# Tuning a nanobody against a PaaI family thioesterase

The binder covers a patch of strands and neighboring loops on a PaaI family thioesterase from Actinomycetes, where hydrophobic side chains mix with charged ones and exposed backbone. It is a 120-residue nanobody, whose binding loops are called CDR1, CDR2 and CDR3. All structures and binding changes here are computed predictions, not observations.

Target: MSGFIDHIGIDGSGEHQTLRTDERHRNASGGVQGGVIATLMDTAMGRAVSEGLDEGRVAMTLQLSISYLNRAEVGDVLTGIGRVRKRSKEITFVDADVVNQDGVEVAHGTATFTSTQPR

Starting binder: QVQLQESGGGLVQAGGSLRLSCAASGRTISNYSVAWFRQTPGKEREFVAAITARLGFPLYADSVKGRLTISRGNAKNTVSLQMNVLKPDDTAVYYCAAYGPGYPGGASYWGQGTQVTVSS

A model of the two together, with the target as the first chain:
């Protein structure tokens, strides 16, 4: 588990990446910080990409585009769900949703990923 | 605006199956995240399952995993909940809800509910 993902509190042990939001995630307006939602989405996308990679390769984000559709409130349990749309030789295209505990779609995103060998 | 109507409820013996349907009019249901909730008298509504708007990913409450399947039918503009191996504890009024985008929060649209009764 990376230090940043652990620090944010994202739980990747289950079927999906999840985050129980708390005061650490609060933005200035009282809701959940958009960057926290972006981190959850990126992590879920990376997991989806990684499931299709050759042994020894890791997923790397190239571009991420997010539409924030509904406000997330502190205390919400958020789930990140990524789906590979297409793999090409160098680039993998990914879609994702972030939903709250009631099934409300908080954000939708698209991304491009590549892969690399870790050092 | 979207208008929702549930159907498919009824009386069934434990171990049996029912298929609930949430029919939408006024808007295309696949543009919404859609959730099923259930409520017994005197208790708060309980989340059961949801399907996401764009990816169509299903989500389930732990209490129903493995027994229920949510799916979307574009031709009929419906979201369905297949309920297998029903237990008396599944007895409730089942509601569908559709969530549209909005800031600070999107509108939610609710059906009127359909009764499911599971006898032992």
């Amino acid at each position: 588990m990376s230090g940043f993902i652990d620090h944010i509190g994202i739980d990747g042990s289950g079927e999906h990446q999840t985050l129980r939001t708390d005061e650490r995630h609060r933005n200035a307006s009282g809701g959940v910080q958009g960057g926290v939602i972006a981190t959850l989405m990126d992590t879920a996308m990376g997991r989806a990409v990684s499931e299709g990679l050759d042994e020894g390769r890791v997923a790397m984000t190239l571009q991420l585009s997010i539409s924030y559709l509904n406000r997330a409130e502190v205390g919400d349990v958020l789930t990140g769900i990524g789906r590979v749309r297409k793999r090409s030789k160098e680039i993998t295209f990914v879609d994702a949703d972030v939903v709250n505990q009631d099934g409300v779609e908080v954000a939708h995103g698209t991304a491009t990923f590549t892969s690399t060998q870790p050092r | 605006q979207v208008q929702l109507q549930e159907s498919g409820g009824g009386l069934v013996q434990a171990g049996g199956s029912l298929r609930l349907s949430c029919a939408a009019s006024g808007r295309t249901i696949s543009n919404y995240s859609v959730a099923w909730f259930r409520q017994t008298p005197g208790k708060e509504r309980e989340f059961v399952a949801a399907i996401t708007a764009r990816l169509g990913f299903p989500l389930y409450a732990d209490s129903v995993k493995g027994r229920l399947t949510i799916s979307r039918g574009n031709a009929k503009n419906t979201v369905s909940l297949q309920m297998n191996v029903l237990k008396p504890d599944d007895t409730a009024v089942y509601y569908c809800a559709a969530y549209g985008p909005g800031y600070p929060g999107g509108a939610s649209y609710w059906g009127q509910g359909t009764q499911v009764t599971v006898s032992s």

Numbering runs sequentially along each chain, not by an antibody scheme. Each variant is built from, and compared with, the best so far, called the working design. Swapped residues are always the binder's.

## 1. Position 102

With aspartate in place of Gly102, the predicted interaction is greatly weakened. This CDR3 glycine hydrogen-bonds through its backbone to the target's Leu69 and Asn70. The variant has no reliable pose, perhaps because so close an approach leaves no room for a side chain.

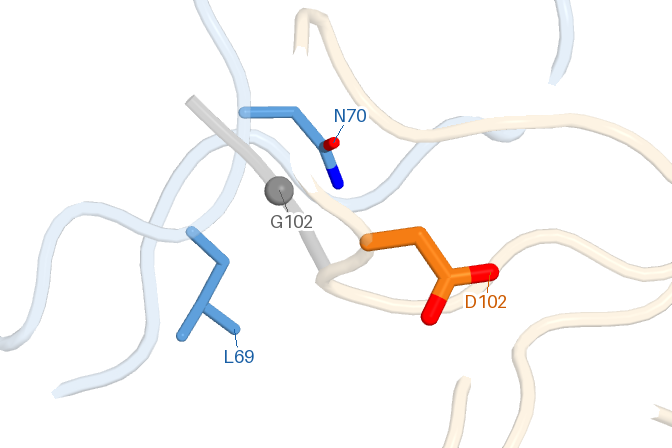
Aspartate in place of Gly102, overlaid on the earlier pose near Leu69 and Asn70, with old side chains gray, new ones orange and target residues blue. These views use one predicted model apiece and draw its polar contacts as dashes; a bond that most other predictions lack is treated as absent in the text.

## 2. Positions 55, 59 and 104

Carrying isoleucine in place of Leu55, alanine in place of Leu59 and aspartate in place of Pro104, the binder is predicted to bind far worse. The CDR2 leucines lie against the target's strands: Leu55 on Arg83 and Asp95 through Asp97, Leu59 on Ile81 and Val99. The pose becomes uncertain, and no single swap can be blamed.

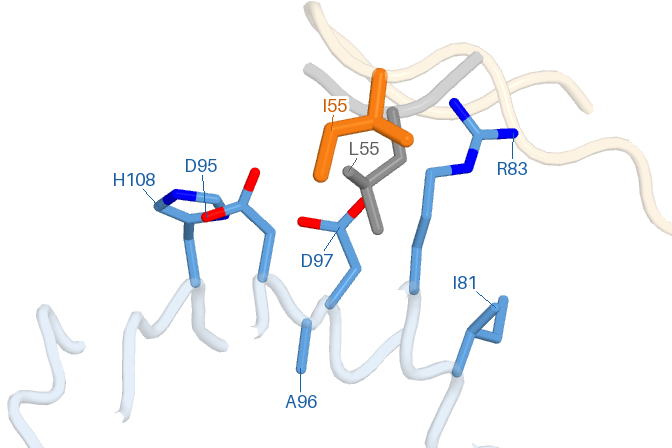
Isoleucine in place of Leu55, overlaid on the earlier pose near Arg83, Asp95, Ala96 and Asp97.

## 3. Position 104

For valine in place of Pro104, the computed outcome is a large loss. This CDR3 proline makes a backbone-to-backbone hydrogen bond with the target's Arg71. Valine yields no dependable placement, suggesting that proline's ring holds the loop in shape.

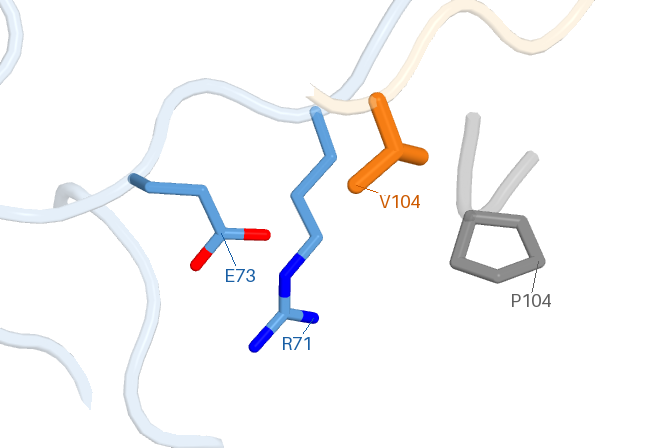
Valine in place of Pro104, overlaid on the earlier pose near Arg71 and Glu73.

## 4. Position 104

With asparagine in place of Pro104, predicted engagement fades sharply, and the bond to the target's Arg71 can no longer be assigned. Polar and hydrophobic replacements fare alike, pointing toward backbone shape as the cause.

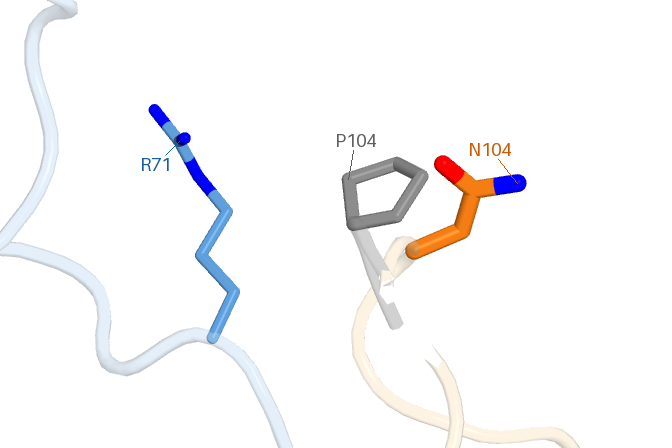
Asparagine in place of Pro104, beside Arg71.

## 5. Positions 54, 59 and 99

With isoleucine in place of Arg54, arginine in place of Leu59 and aspartate in place of Tyr99, the modelled interaction is much weaker. Arg54 only grazes the target, but Leu59 and Tyr99 rest on its Val99 and Val104, respectively. Charges may suit those hydrophobic spots poorly, though the unsettled pose cannot confirm this.

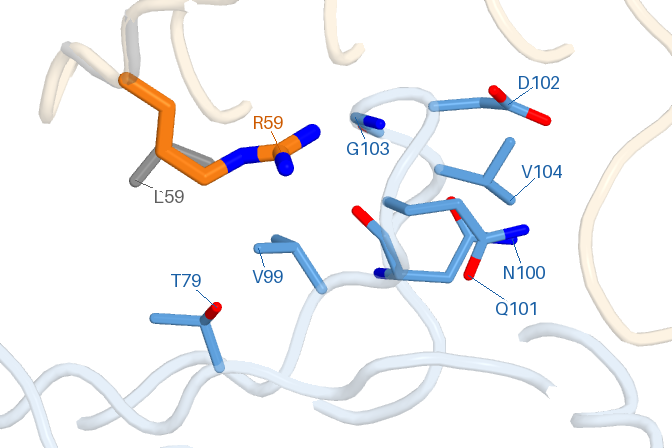
Arginine in place of Leu59, overlaid on the earlier pose near Thr79 and Val99 through Val104.

## 6. Position 54

Carrying lysine in place of Arg54, the binder is expected to bind far worse, with no trustworthy pose. The swap keeps the positive charge, and arginine merely brushes the target's Leu69 and Glu105, so the contacts do not explain this.

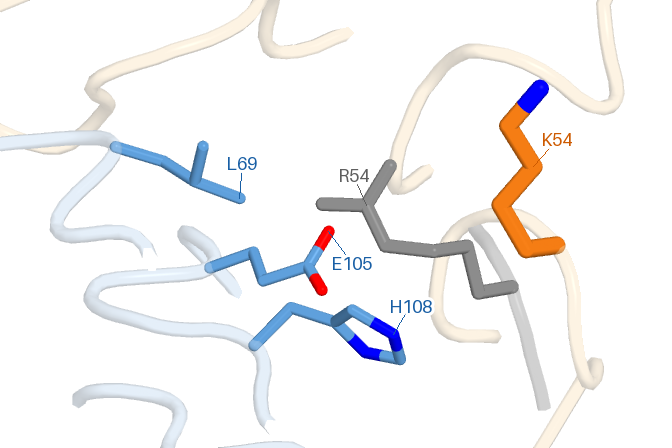
Lysine in place of Arg54, overlaid on the earlier pose near Leu69, Glu105 and His108.

## 7. Position 57

For alanine in place of Phe57, the predicted outcome is a gain. The CDR2 phenylalanine spans the target's Ile81, Gly82 and Arg83, whereas alanine touches only Ile81. Yet backbone hydrogen bonds appear from binder Ala53, Leu55 and Gly100 to target Glu105, Asp97 and Asn70, respectively. Removing the ring may let the loops settle closer. This becomes the working design.

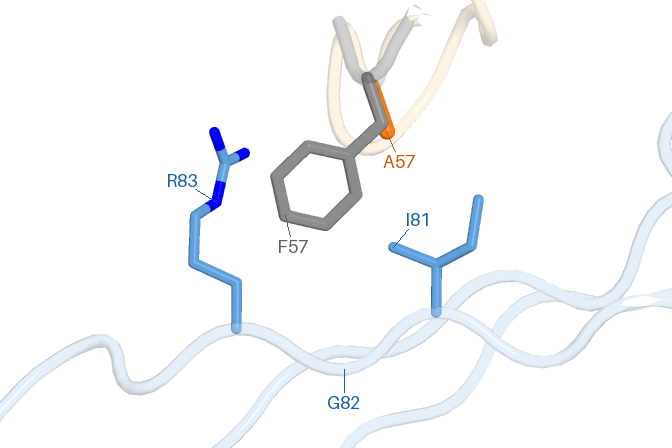
Alanine in place of Phe57, beside Ile81, Gly82 and Arg83.

## 8. Positions 54, 55 and 103

With glycine in place of Arg54, phenylalanine in place of Leu55 and phenylalanine in place of Tyr103, computed engagement falls steeply. Arg54 now rests on the target's His108, Leu55 bonds to its Arg83 and Asp97, and Tyr103 is peripheral. Crowding at 55 could explain the uncertain pose, but no swap is isolated.

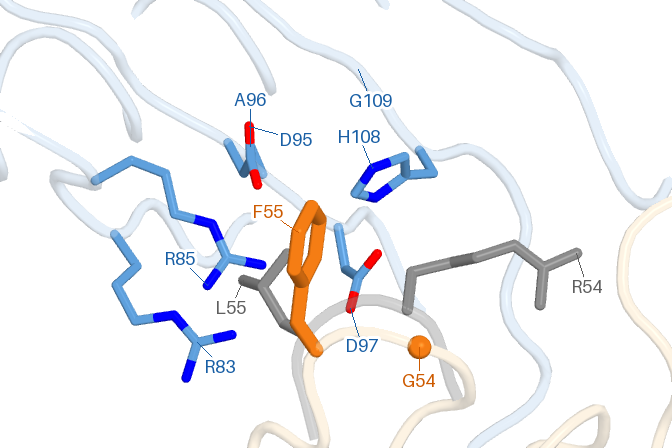
Phenylalanine in place of Leu55 and glycine in place of Arg54, overlaid on the earlier pose near Arg83, Asp97 and His108.

## 9. Position 53

With glycine in place of Ala53, the predicted interaction is severely weakened. Alanine's backbone bonds to the target's Glu105. Glycine could do the same, so the lack of a clear pose may reflect a floppier CDR2.

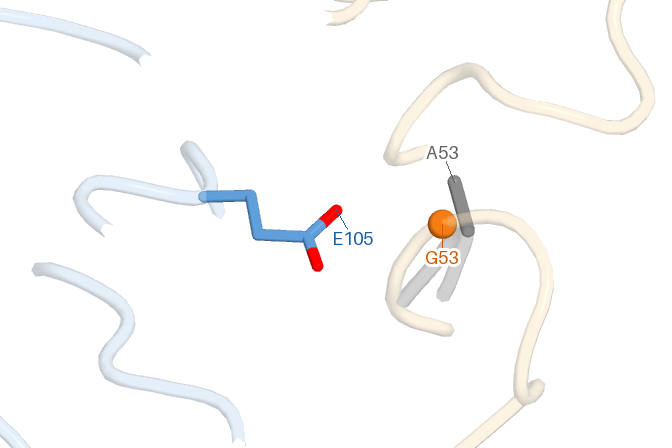
Glycine in place of Ala53, overlaid on the earlier pose near Glu105.

## 10. Positions 57, 59 and 102

Carrying serine in place of Ala57, tyrosine in place of Leu59 and leucine in place of Gly102, the binder is predicted to bind much worse. The swaps alter contacts with the target's Ile81, Val99, Leu69 and Asn70, leaving no credible placement. Losing Gly102 is a plausible cause, given variant 1, but unproven.

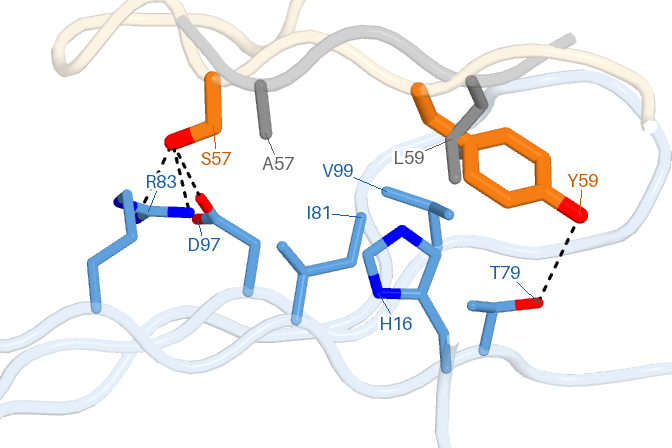
Tyrosine in place of Leu59 and serine in place of Ala57, near Thr79, Ile81, Arg83 and Val99.

## 11. Position 101

For leucine in place of Pro101, the modelled outcome is a loss. Both residues lie against the target's Leu69, but hydrogen bonds from binder Ser33 to target Gly103 and binder Gly100 to target Asn70 disappear. The longer side chain may nudge CDR3 out of position.

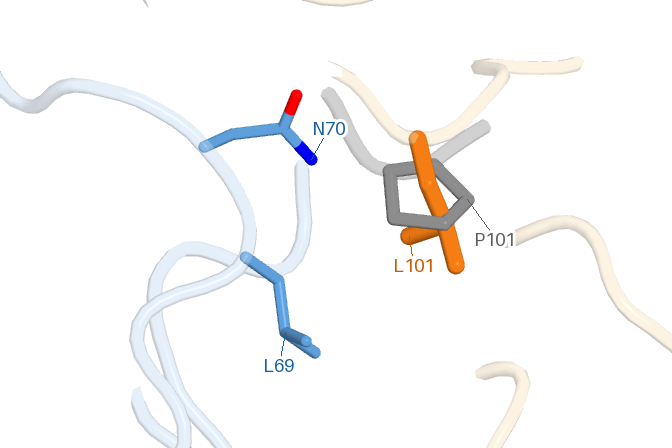
Leucine in place of Pro101, beside Leu69 and Asn70.

## 12. Position 99

With arginine in place of Tyr99, predicted engagement intensifies. This CDR3 position keeps its contact with the target's Val104 and adds a hydrogen bond to the backbone of its Asp102. Arginine offers both a hydrocarbon stem and a donor tip, which probably explains the gain. The swap joins the working design.

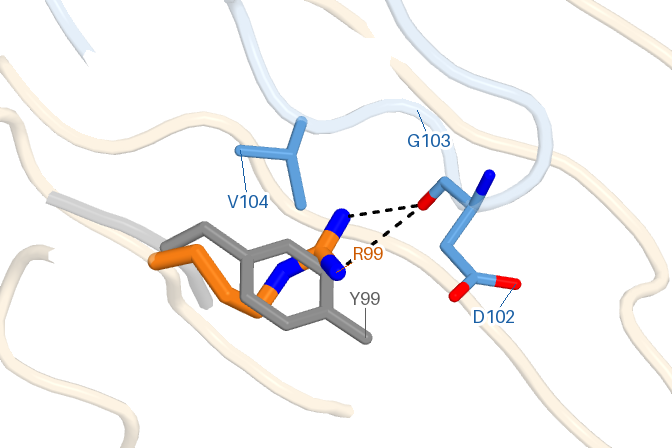
Arginine in place of Tyr99, beside Asp102, Gly103 and Val104.

## 13. Positions 54, 99 and 101

With serine in place of Arg54, histidine in place of Arg99 and threonine in place of Pro101, the computed interaction is strengthened. Serine trades arginine's current salt bridge with the target's Glu105 for a side-chain hydrogen bond, keeping the backbone bond and His108 contact but leaving Leu69. Histidine and threonine preserve their predecessors' contacts, while binder Thr52 and Leu55 slip off target Glu105 and Ile81, respectively. The contacts do not clearly explain the gain, which belongs to the trio. All three carry forward.

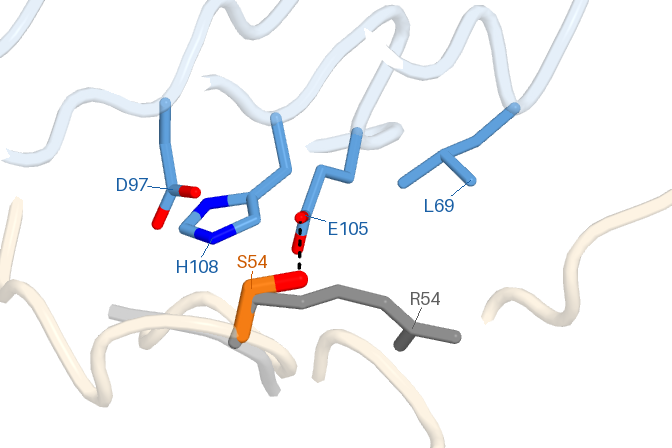
Serine in place of Arg54, beside Leu69, Asp97, Glu105 and His108.

## 14. Positions 33, 59 and 102

Carrying threonine in place of Ser33, valine in place of Leu59 and phenylalanine in place of Gly102, the binder is expected to bind far worse and has no convincing pose. Ser33 and Leu59 now only skim the target, so suspicion falls on Gly102, still bonded to target Leu69 and Asn70, though the effects are inseparable.

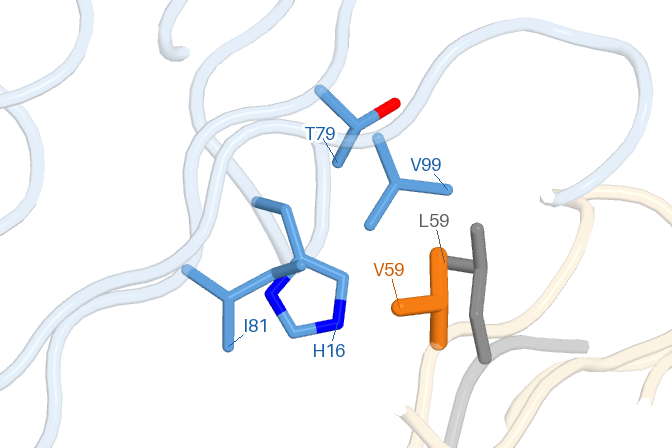
Valine in place of Leu59, near His16, Thr79, Ile81 and Val99.

## 15. Position 56

For asparagine in place of Gly56, the predicted outcome is a wash. Either residue hardly reaches the target's Arg83, so this CDR2 position seems to have room but little to gain. Glycine stays.

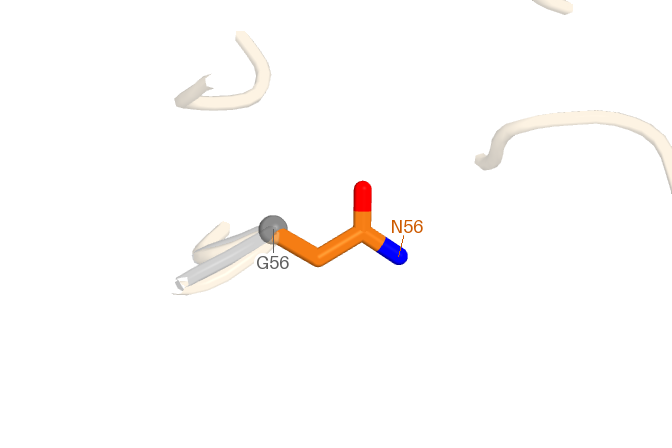
Asparagine in place of Gly56, with no target residue close enough to draw.

## 16. Position 33

With histidine in place of Ser33, modelled engagement fades drastically. This CDR1 serine lightly touches the target's Gly103 and Glu105. The variant cannot be placed reliably, perhaps because the gap is too narrow for a ring.

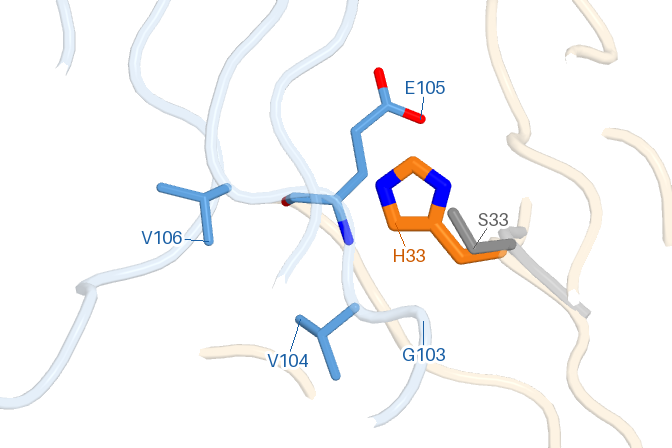
Histidine in place of Ser33, overlaid on the earlier pose near Gly103 through Val106.

## 17. Position 99

With phenylalanine in place of His99, the predicted interaction is greatly weakened and the pose uncertain. Phenylalanine cannot supply histidine's hydrogen bond to the backbone of target Asp102. That may be only part of the reason, since the original tyrosine holds a pose without that bond.

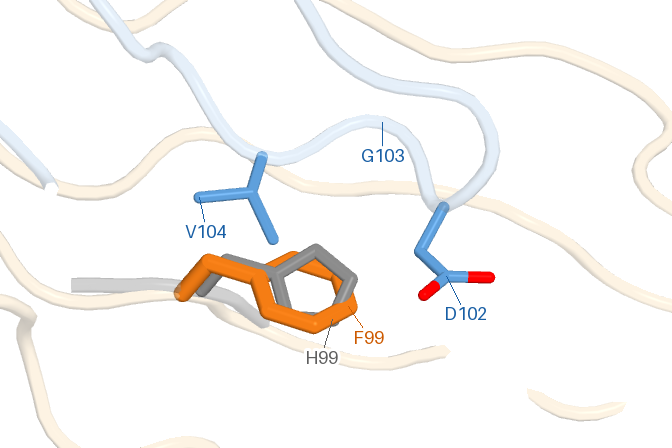
Phenylalanine in place of His99, beside Asp102, Gly103 and Val104.

## 18. Position 57

Carrying methionine in place of Ala57, the binder is predicted to bind like the working design. Methionine keeps the contact with target Ile81 and reaches Arg83, without evident benefit. Alanine stays.

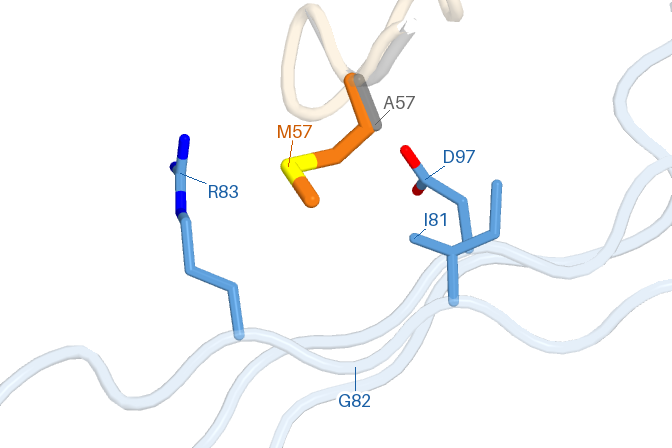
Methionine in place of Ala57, beside Ile81, Gly82, Arg83 and Asp97.

## 19. Position 57

For phenylalanine in place of Ala57, the computed outcome is a loss. The ring still touches target Ile81, and binder Leu59 regains contact with target Val99, so contacts alone do not explain it. Since flexible methionine is tolerated, rigid bulk may be the problem.

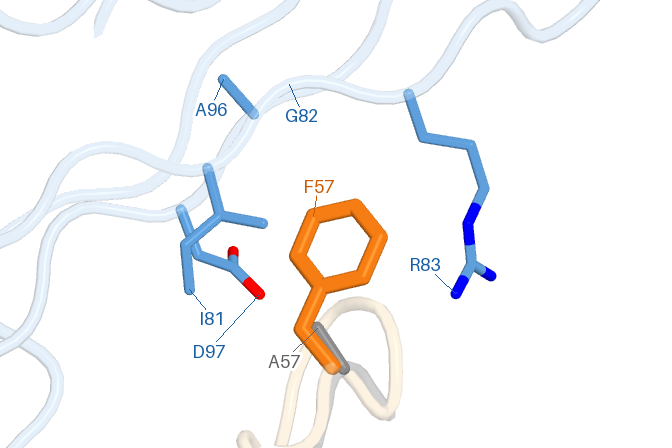
Phenylalanine in place of Ala57, near Ile81, Arg83 and Asp97.

## What this target wants

The best design is variant 13, with Ser54, Ala57, His99 and Thr101. It has a confidently modelled interface and is predicted to bind far better than the starting nanobody.

Final binder: QVQLQESGGGLVQAGGSLRLSCAASGRTISNYSVAWFRQTPGKEREFVAAITASLGAPLYADSVKGRLTISRGNAKNTVSLQMNVLKPDDTAVYYCAAHGTGYPGGASYWGQGTQVTVSS

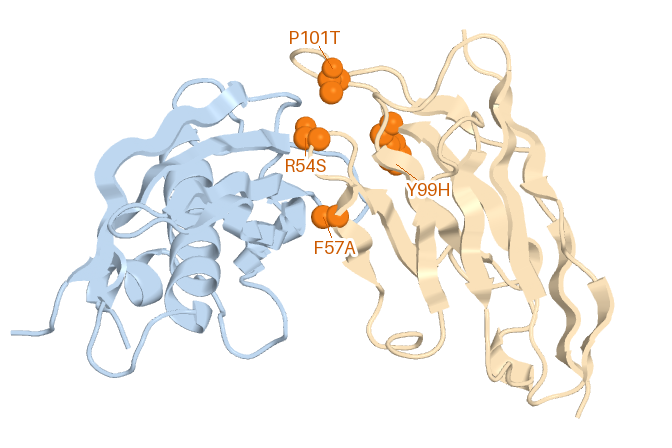
The final complex, target pale blue and binder pale orange, with side chains that differ from the start as orange spheres.

In CDR2, the predictions favor keeping Thr52 and Leu55 against target Asp97, and Ala53 bonded to target Glu105. Serine suits 54 alongside His99 and Thr101. Position 57 prefers alanine or flexible methionine over target Ile81.

In CDR3, they favor a donor at 99, arginine or histidine, that reaches the backbone of target Asp102 while covering Val104. A compact side chain at 101, with Gly102 and Pro104 retained, appears to support backbone bonding along target Leu69 to Arg71. Framework Phe37 and Phe47 rest on target Asp102, and Lys65 pairs with target Glu15, though none is tested.

The predictions argue against histidine at 33, glycine at 53, lysine at 54, phenylalanine at 57 or 99, leucine at 101, and replacing Gly102 or Pro104. Overall, they favor closely fitted loops and well-placed hydrogen bonds over added bulk.